Engineer: The target is an MmcQ-like protein from Actinomycetes.

Target sequence: MTPEEVGRYAESLPDVKRKGTESRPGWYVHDRLVARLHDENTLVIRVPLSRRDSLLERYPDSFGVPPRMEAHHKVEAYLDRAQPREVCEAIDLAWQMQAE

Starting minibinder: NEYDIRSLRSIILHLEDVLRNPDEMDDPQDFEENAVVAQAIIERELGGRSEAIDRAFRRLRDMQRRGLQRSPEFRRVLRRLIRLMRRALRRVRQ

In silico complex, binder last:
């Protein structure tokens, strides 16, 4: 899944706005982070910890948690390895958490 | 207390990353989440909340909300918070 495809999907969700630079875009609902591009192959997504654990268990090659994120409600999606449906699932979870 | 050690270390690593890469401040919820987690651990493991850590987190959050995350003041407070957090981590590891 490309960064452009990520943007099209995220921006299709209600009230989602793109912010940031061309090379480091982020997607926000009500000024709360849904997802942001860390680099061309790494998307940082805000998800609840229980959902993060589920994503890691079901899709261990598609998602990761570096040490700097362990305490945060975040997961990394690896765009060069993940299936689009897996990334979109995580983005949906992020939107659900942040749109409240 | 292995989970608590990892959580404090995770917070410190994130704060250090913010110091190196101010663009990591594109997530306004980070300071609030870090403050809650850090003080819960400190209260549980060290017997009481740290007022200095609380104040540093609040100052950073307030400056971020004002768009001042690249200012010298922000960097100075952030470096102080990292130092305080590292001291707390050392105490918890004992």
């Amino acid at each position: 899944m490309t960064p452009e495809e990520v943007g099209r999907y995220a921006e299709s969700l209600p009230d989602v706005k793109r912010k940031g630079t061309e090379s480091r875009p982020g997607w926000y609902v009500h000024d709360r982070l849904v997802a942001r591009l860390h680099d061309e192959n790494t998307l940082v997504i805000r998800v609840p910890l229980s959902r993060r654990d589920s994503l890691l268990e079901r899709y261990p090659d598609s998602f990761g948690v570096p040490p700097r994120m362990e305490a945060h409600h975040k997961v990394e999606a690896y765009l060069d390895r993940a299936q689009p449906r897996e990334v979109c699932e995580a983005i949906d979870l992020a939107w659900q958490m942040q749109a409240e | 207390n292995e989970y608590d050690i990892r959580s404090l270390r995770s917070i410190i690593l994130h704060l250090e990353d913010v110091l190196r890469n101010p663009d990591e401040m594109d997530d306004p919820q980070d300071f609030e989440e870090n403050a809650v987690v850090a003080q819960a651990i400190i209260e549980r493991e060290l017997g009481g909340r740290s007022e200095a850590i609380d104040r540093a987190f609040r100052r950073l959050r307030d400056m971020q909300r004002r768009g001042l995350q690249r200012s010298p003041e922000f960097r100075r407070v952030l470096r102080r918070l990292i130092r305080l957090m590292r001291r707390a981590l050392r105490r918890v590891r004992q």

Every structure and outcome here reflects how a computational model sees the interface, and none is a laboratory measurement.

What happens with Gln29 to Glu in the binder's second helix?

Analyst: Gln29 rests against the target's Arg46 and hydrogen bonds to its Gln98. The mutation is predicted to impair binding. The model cannot place this variant reliably, so there are no contacts to explain why. The starting sequence remains the working design.

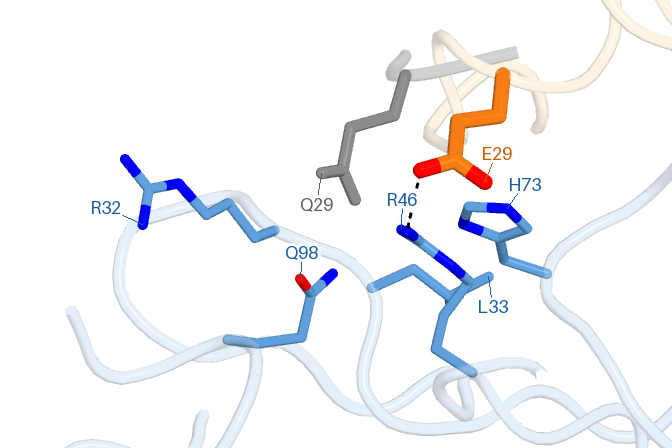
Binder Gln29 to Glu, with the old side chain gray, the new one orange, and target Arg32, Leu33, Arg46, His73 and Gln98 blue. These views use one predicted model apiece and draw its polar contacts as dashes; the discussion ignores those that don't recur across predictions.

Engineer: What about Ser10 to Ala in the first helix, with Glu33 to Ser in the second?

Analyst: Ser10 hydrogen bonds to the target backbone at Pro67, Arg68, Glu70 and Ala71, while Glu33 forms a salt bridge with target Arg46. Predicted binding is essentially unchanged. Both new residues only graze the target. Fresh contacts elsewhere, including binder Asp30 against target His72, may offset the losses. Neither mutation is kept.

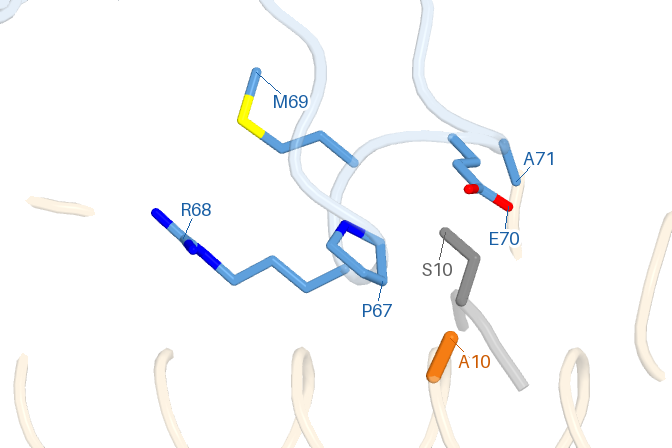
Ser10 to Ala beside the target stretch from Pro67 through Ala71.

Engineer: And Asn34 to Val, in the second helix?

Analyst: Asn34 hydrogen bonds to target His72. The variant is about as likely to bind, by the model, and is set aside. Valine leans on His72, while binder His14 and Glu33 gain hydrogen bonds to it, perhaps covering for the missing amide.

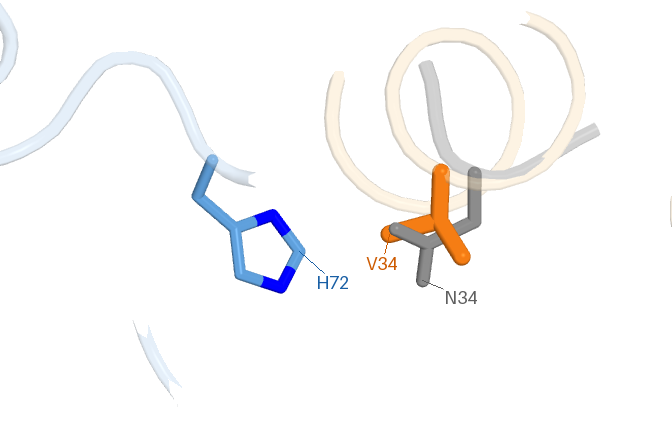
Asn34 to Val next to target His72.

Engineer: How does Arg9 to Met fare?

Analyst: Arg9, in the first helix, has no consistent contact with the target. Predicted binding stays about level. Methionine finds no partner either, which suggests this position contributes little to the interface, and arginine stays.

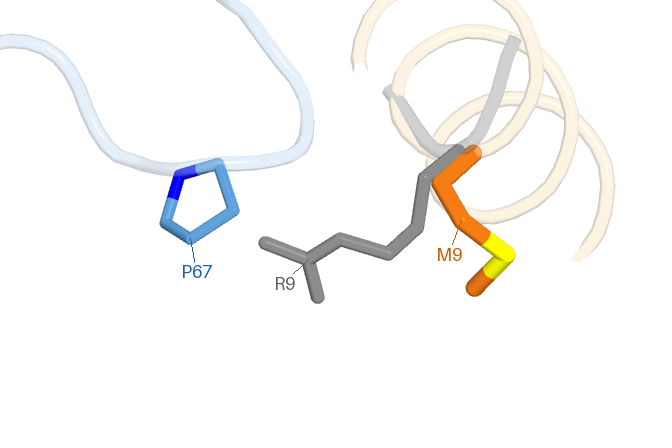
Arg9 to Met, shown with target Pro67.

Engineer: In the binder's loop, what do Asp23 to Trp and Asp26 to Glu do together?

Analyst: Asp23 has no regular partner. Asp26 forms a salt bridge with target Arg36, and its backbone hydrogen bonds to target Tyr28. The pair is computed to be neutral and is not adopted. Trp23 lies against target Arg24, but Glu26 loses Arg36 and only brushes the target's Gly20 and Tyr28. The gain and loss may cancel.

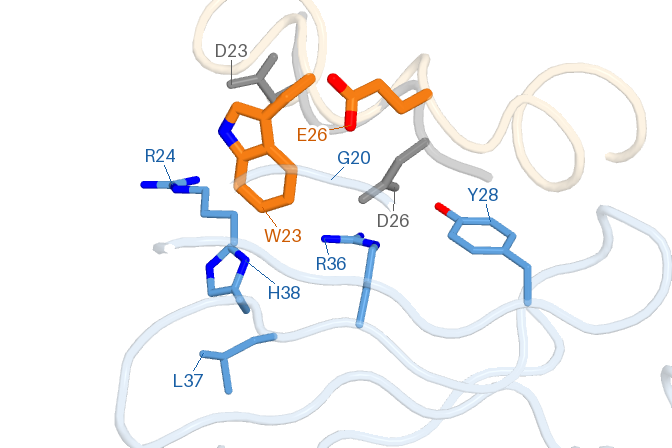
Asp23 to Trp and Asp26 to Glu, with target Gly20, Arg24, Tyr28 and Arg36.

Engineer: What about Ser7 to Met, in the first helix?

Analyst: Ser7 just reaches target Ala71. This mutation is predicted to improve binding. Methionine packs against the target's Glu70 and Ala71, and binder Arg6 also settles against Glu70. The longer side chain probably covers a part of this target loop that serine leaves exposed. Met7 joins the working design.

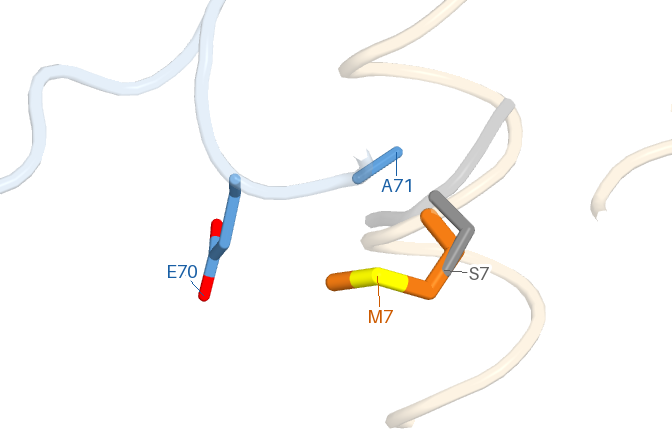
Ser7 to Met beside target Glu70 and Ala71.

Engineer: A helical turn along, what does Ile11 to Ala do?

Analyst: Ile11 makes glancing contact with target Ala71. Predicted binding is much the same. Alanine has no lasting contact, but there was apparently little to lose. The working design keeps isoleucine.

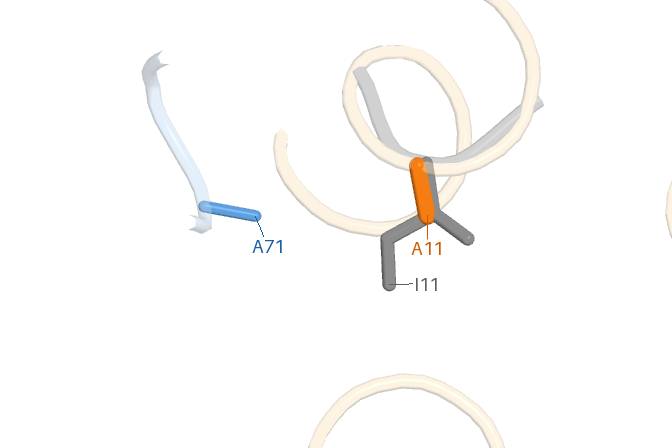
Ile11 to Ala near target Ala71.

Engineer: Suppose Ser10 to Val comes with Asp27 to His.

Analyst: Ser10 now hydrogen bonds to the target backbone at Pro67, Glu70 and Ala71. Asp27, in the binder's loop, touches target Leu33 and forms salt bridges with target Arg46 and Lys74. Predicted binding is sharply reduced, and the pair is dropped. No dependable bound structure emerges. Valine lacks serine's hydroxyl and histidine lacks aspartate's negative charge, so either could be responsible.

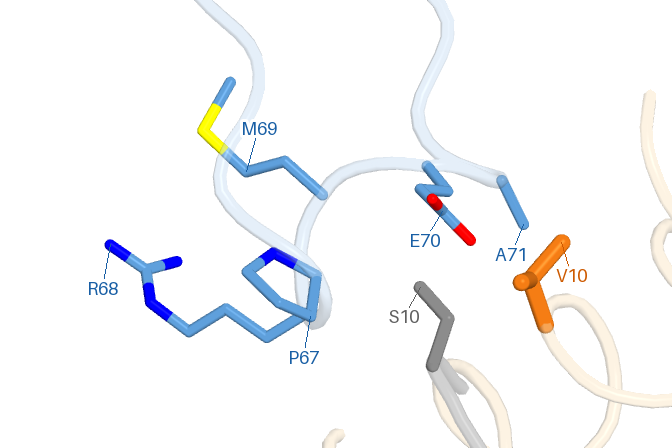
Ser10 to Val, with target Pro67 through Ala71.

Engineer: How about Arg6 to His together with Met25 to Ser?

Analyst: Arg6, in the first helix, lies against target Glu70 in a salt bridge, while Met25, in the loop, has no stable target contact. The variant is far more likely to bind, by the model, and both mutations enter the working design. His6 packs against Glu70 and hydrogen bonds to it, while Ser25 stays off the target. A compact ring may suit Glu70, or serine may alter how the binder's loop sits: binder Glu24 gains packing against target Arg24, and binder Asp26 lets go of target Arg36. Neither mutation can take the credit alone.

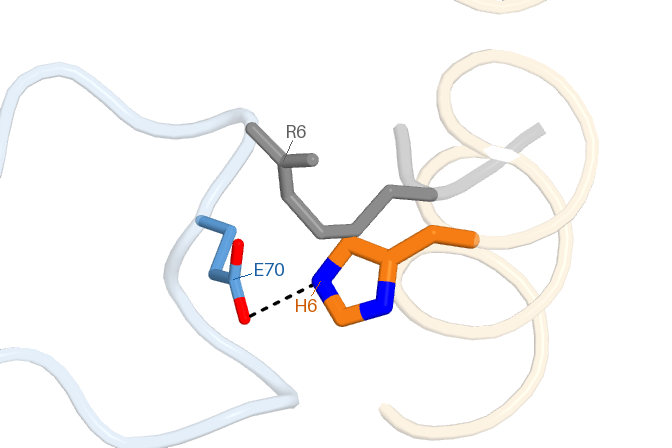
Arg6 to His next to target Glu70.

Engineer: What does Leu13 to Trp do?

Analyst: Leu13, in the first helix, sits against target Arg68. Predicted binding hardly moves, so leucine stays. Tryptophan spans the target's Pro67 as well as Arg68, but the extra bulk brings no evident benefit.

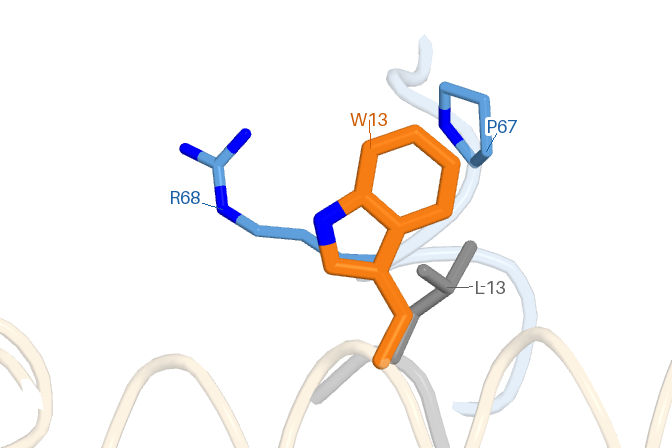
Leu13 to Trp beside target Pro67 and Arg68.

Engineer: And its neighbor, His14 to Lys?

Analyst: His14 rests on the target's Arg68 and His72. The mutation is computed to be unfavorable. Lysine hydrogen bonds to His72 and the Arg68 backbone and touches target Met69, but binder His6 and Met7 lose contact with target Glu70. Accommodating lysine may pull that end of the helix away. His14 is retained.

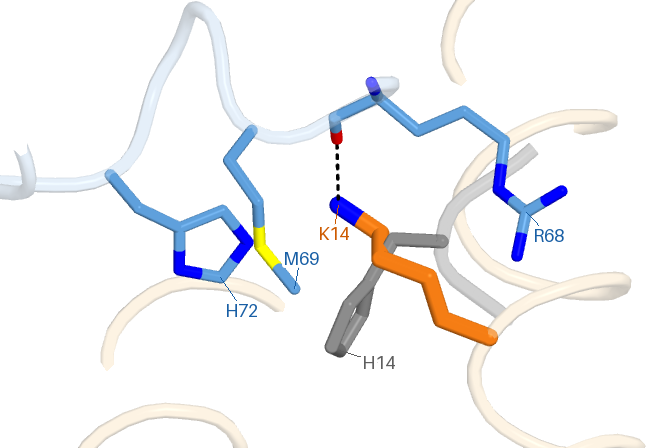
His14 to Lys, with target Arg68, Met69 and His72.

Engineer: In the second helix, what about Asp30 to Thr?

Analyst: Asp30 forms salt bridges with the target's Arg46 and Lys74 and lies against its His72. This is predicted to impair binding severely, so Asp30 stays. Threonine still touches His72 and hydrogen bonds to Arg46 and Lys74. With the same partners in reach, the likely cost is the charge, since a neutral hydroxyl is a poor substitute for a carboxylate beside positive side chains.

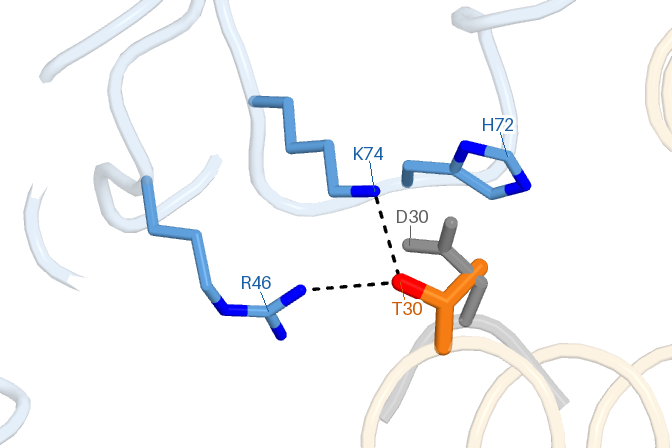
Asp30 to Thr among target Arg46, His72 and Lys74.

Engineer: What if His14 to Met is combined with Glu33 to Asp?

Analyst: His14 contacts target Arg68 and His72. Glu33 has its salt bridge to target Arg46, packs against target His72 and His73, and hydrogen bonds to the His73 backbone. The variant is far less likely to bind, by the model, and is not kept. Met14 holds His72 but loses Arg68, which also slips from binder Leu13. Asp33 preserves glutamate's contacts and adds a hydrogen bond to His73. The lost packing points toward position 14, though this pair alone cannot settle it.

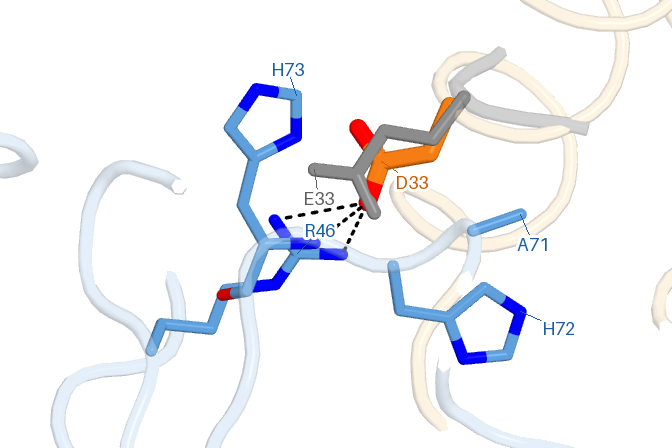
Glu33 to Asp, with target Arg46, Ala71, His72 and His73.

Engineer: And Ile11 to Trp with Glu33 to Met?

Analyst: Ile11 skims target Ala71, and Glu33 engages the target's Arg46, His72 and His73. Predicted binding falls steeply, leaving the working design as it is. The binder's placement is too uncertain to read contacts from. Tryptophan might crowd the target loop, or methionine might fit poorly among polar neighbors.

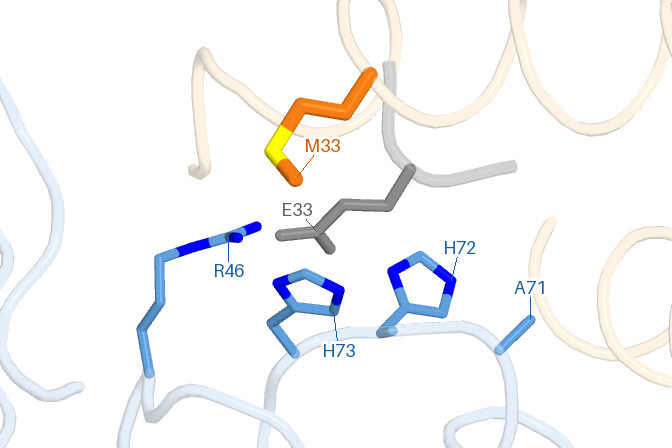
Glu33 to Met near target Arg46, Ala71, His72 and His73.

Engineer: How do Asp17 to Asn and Glu33 to Leu fare together?

Analyst: Asp17, in the first helix, lies against target Arg68, and Glu33 has the same partners as before. The combination is computed to be strongly unfavorable and is dropped. Asn17 still touches Arg68, whereas the new leucine keeps only packing against target His73. A nonpolar group may be costly beside target Arg46, where small, polar serine was tolerated in an earlier pair. Removing the charge at binder position 17 could also contribute.

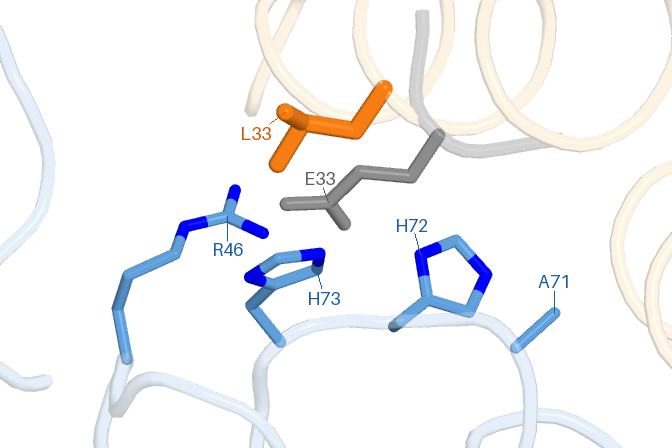
Glu33 to Leu beside target Arg46, Ala71, His72 and His73.

Engineer: What about Met7 to Val?

Analyst: Met7 covers the target's Glu70 and Ala71. Predicted binding is greatly reduced. Valine only grazes Ala71, much as serine did, and binder Glu33 loses its hydrogen bond to the target's His73 backbone. This position seems to need reach as well as nonpolar character, and branching near the backbone also tends to suit helices less. Met7 stays.

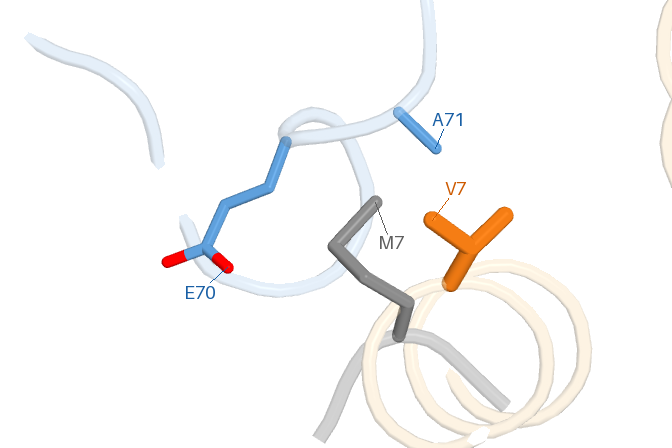
Met7 to Val, with target Glu70 and Ala71.

Engineer: What does Glu33 to Asp do on its own?

Analyst: Glu33 pairs with target Arg46, rests on target His72 and His73, and bonds to the His73 backbone. Predicted binding is improved, and Asp33 joins the working design. It keeps those contacts and adds a hydrogen bond to His73, while binder Asp26 regains its salt bridge with target Arg36. The shorter side chain probably holds the same charge in a snugger position. This also implicates His14 to Met in the earlier pair's loss, alone or through the combination.

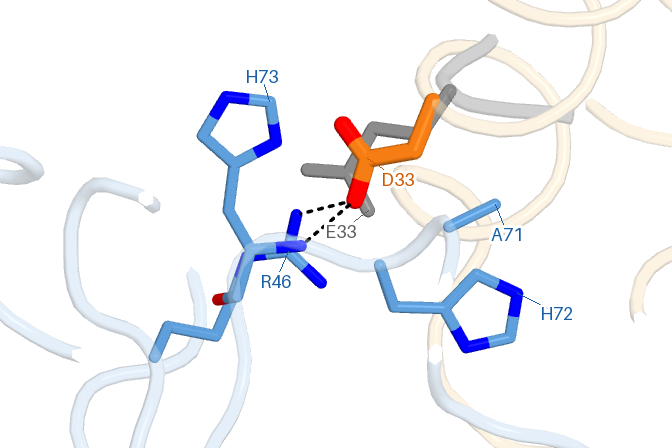
Glu33 to Asp among target Arg46, Ala71, His72 and His73.

Engineer: And Asp30 to Tyr?

Analyst: Asp30 still bridges the target's Arg46 and Lys74 and touches its His72. The mutation is predicted to impair binding greatly and is not kept. Tyrosine retains only the His72 packing, and binder His6 loses its hydrogen bond to target Glu70. As with threonine, the missing charge is the likely cause, perhaps compounded here by bulk.

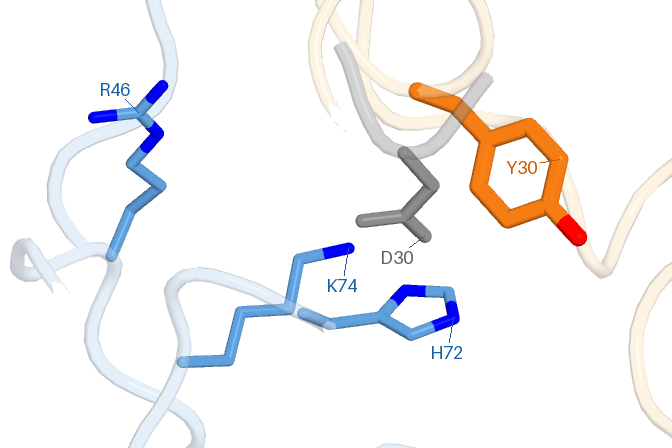
Asp30 to Tyr beside target Arg46, His72 and Lys74.

Engineer: What happens when Met7 to Val accompanies Gln29 to Met?

Analyst: Met7 lies over target Glu70 and Ala71, while Gln29 leans on target Arg46 and hydrogen bonds to target Gln98. The variant is much less likely to bind, by the model, and is set aside. It has no trustworthy bound arrangement. Valine at position 7 was already very unfavorable alone, so the share due to Met29 is unknown.

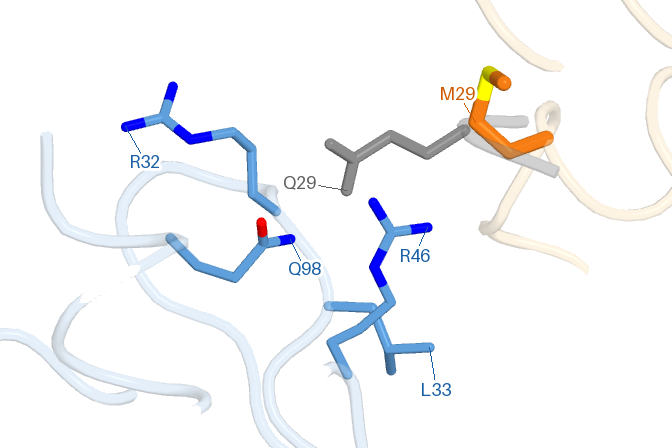
Gln29 to Met, with target Arg32, Leu33, Arg46 and Gln98.

Engineer: Which design ranks highest overall?

Analyst: The working design carrying Arg6 to His, Ser7 to Met, Met25 to Ser and Glu33 to Asp. Its predicted binding is greatly improved over the start, and its interface is modelled with confidence.

Final sequence: NEYDIHMLRSIILHLEDVLRNPDESDDPQDFEDNAVVAQAIIERELGGRSEAIDRAFRRLRDMQRRGLQRSPEFRRVLRRLIRLMRRALRRVRQ

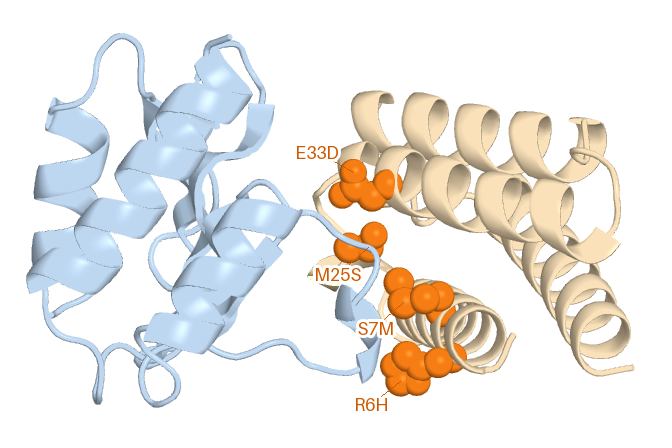
The whole final complex, with the target pale blue, the binder pale orange, and side chains that differ from the start as orange spheres.

Engineer: So what does this target want from a binder?

Analyst: The predictions favor acidic side chains facing the target's Arg46 and Lys74, supplied by binder Asp27, Asp30 and Asp33. The case for charge is clearest at position 30, where neither threonine nor tyrosine substitutes. At 33, aspartate is preferred to glutamate, and it also engages target His72 and His73. More acid is not always helpful, though: at 29, glutamine, which bonds to target Gln98, is favored over glutamate.

They also favor a first helix fitted along the target from Pro67 to His72. That means a long, flexible methionine at binder position 7 and histidine at 14. His6 meets target Glu70, although its benefit is seen only together with Ser25. The single substitutions at binder positions 9, 11, 13 and 34 make little difference.

The predictions argue against neutral residues at 30, short side chains at 7, and lysine or probably methionine at 14. Nonpolar residues at 33, and Val10 with His27, also look best avoided, though that evidence comes only from paired mutations.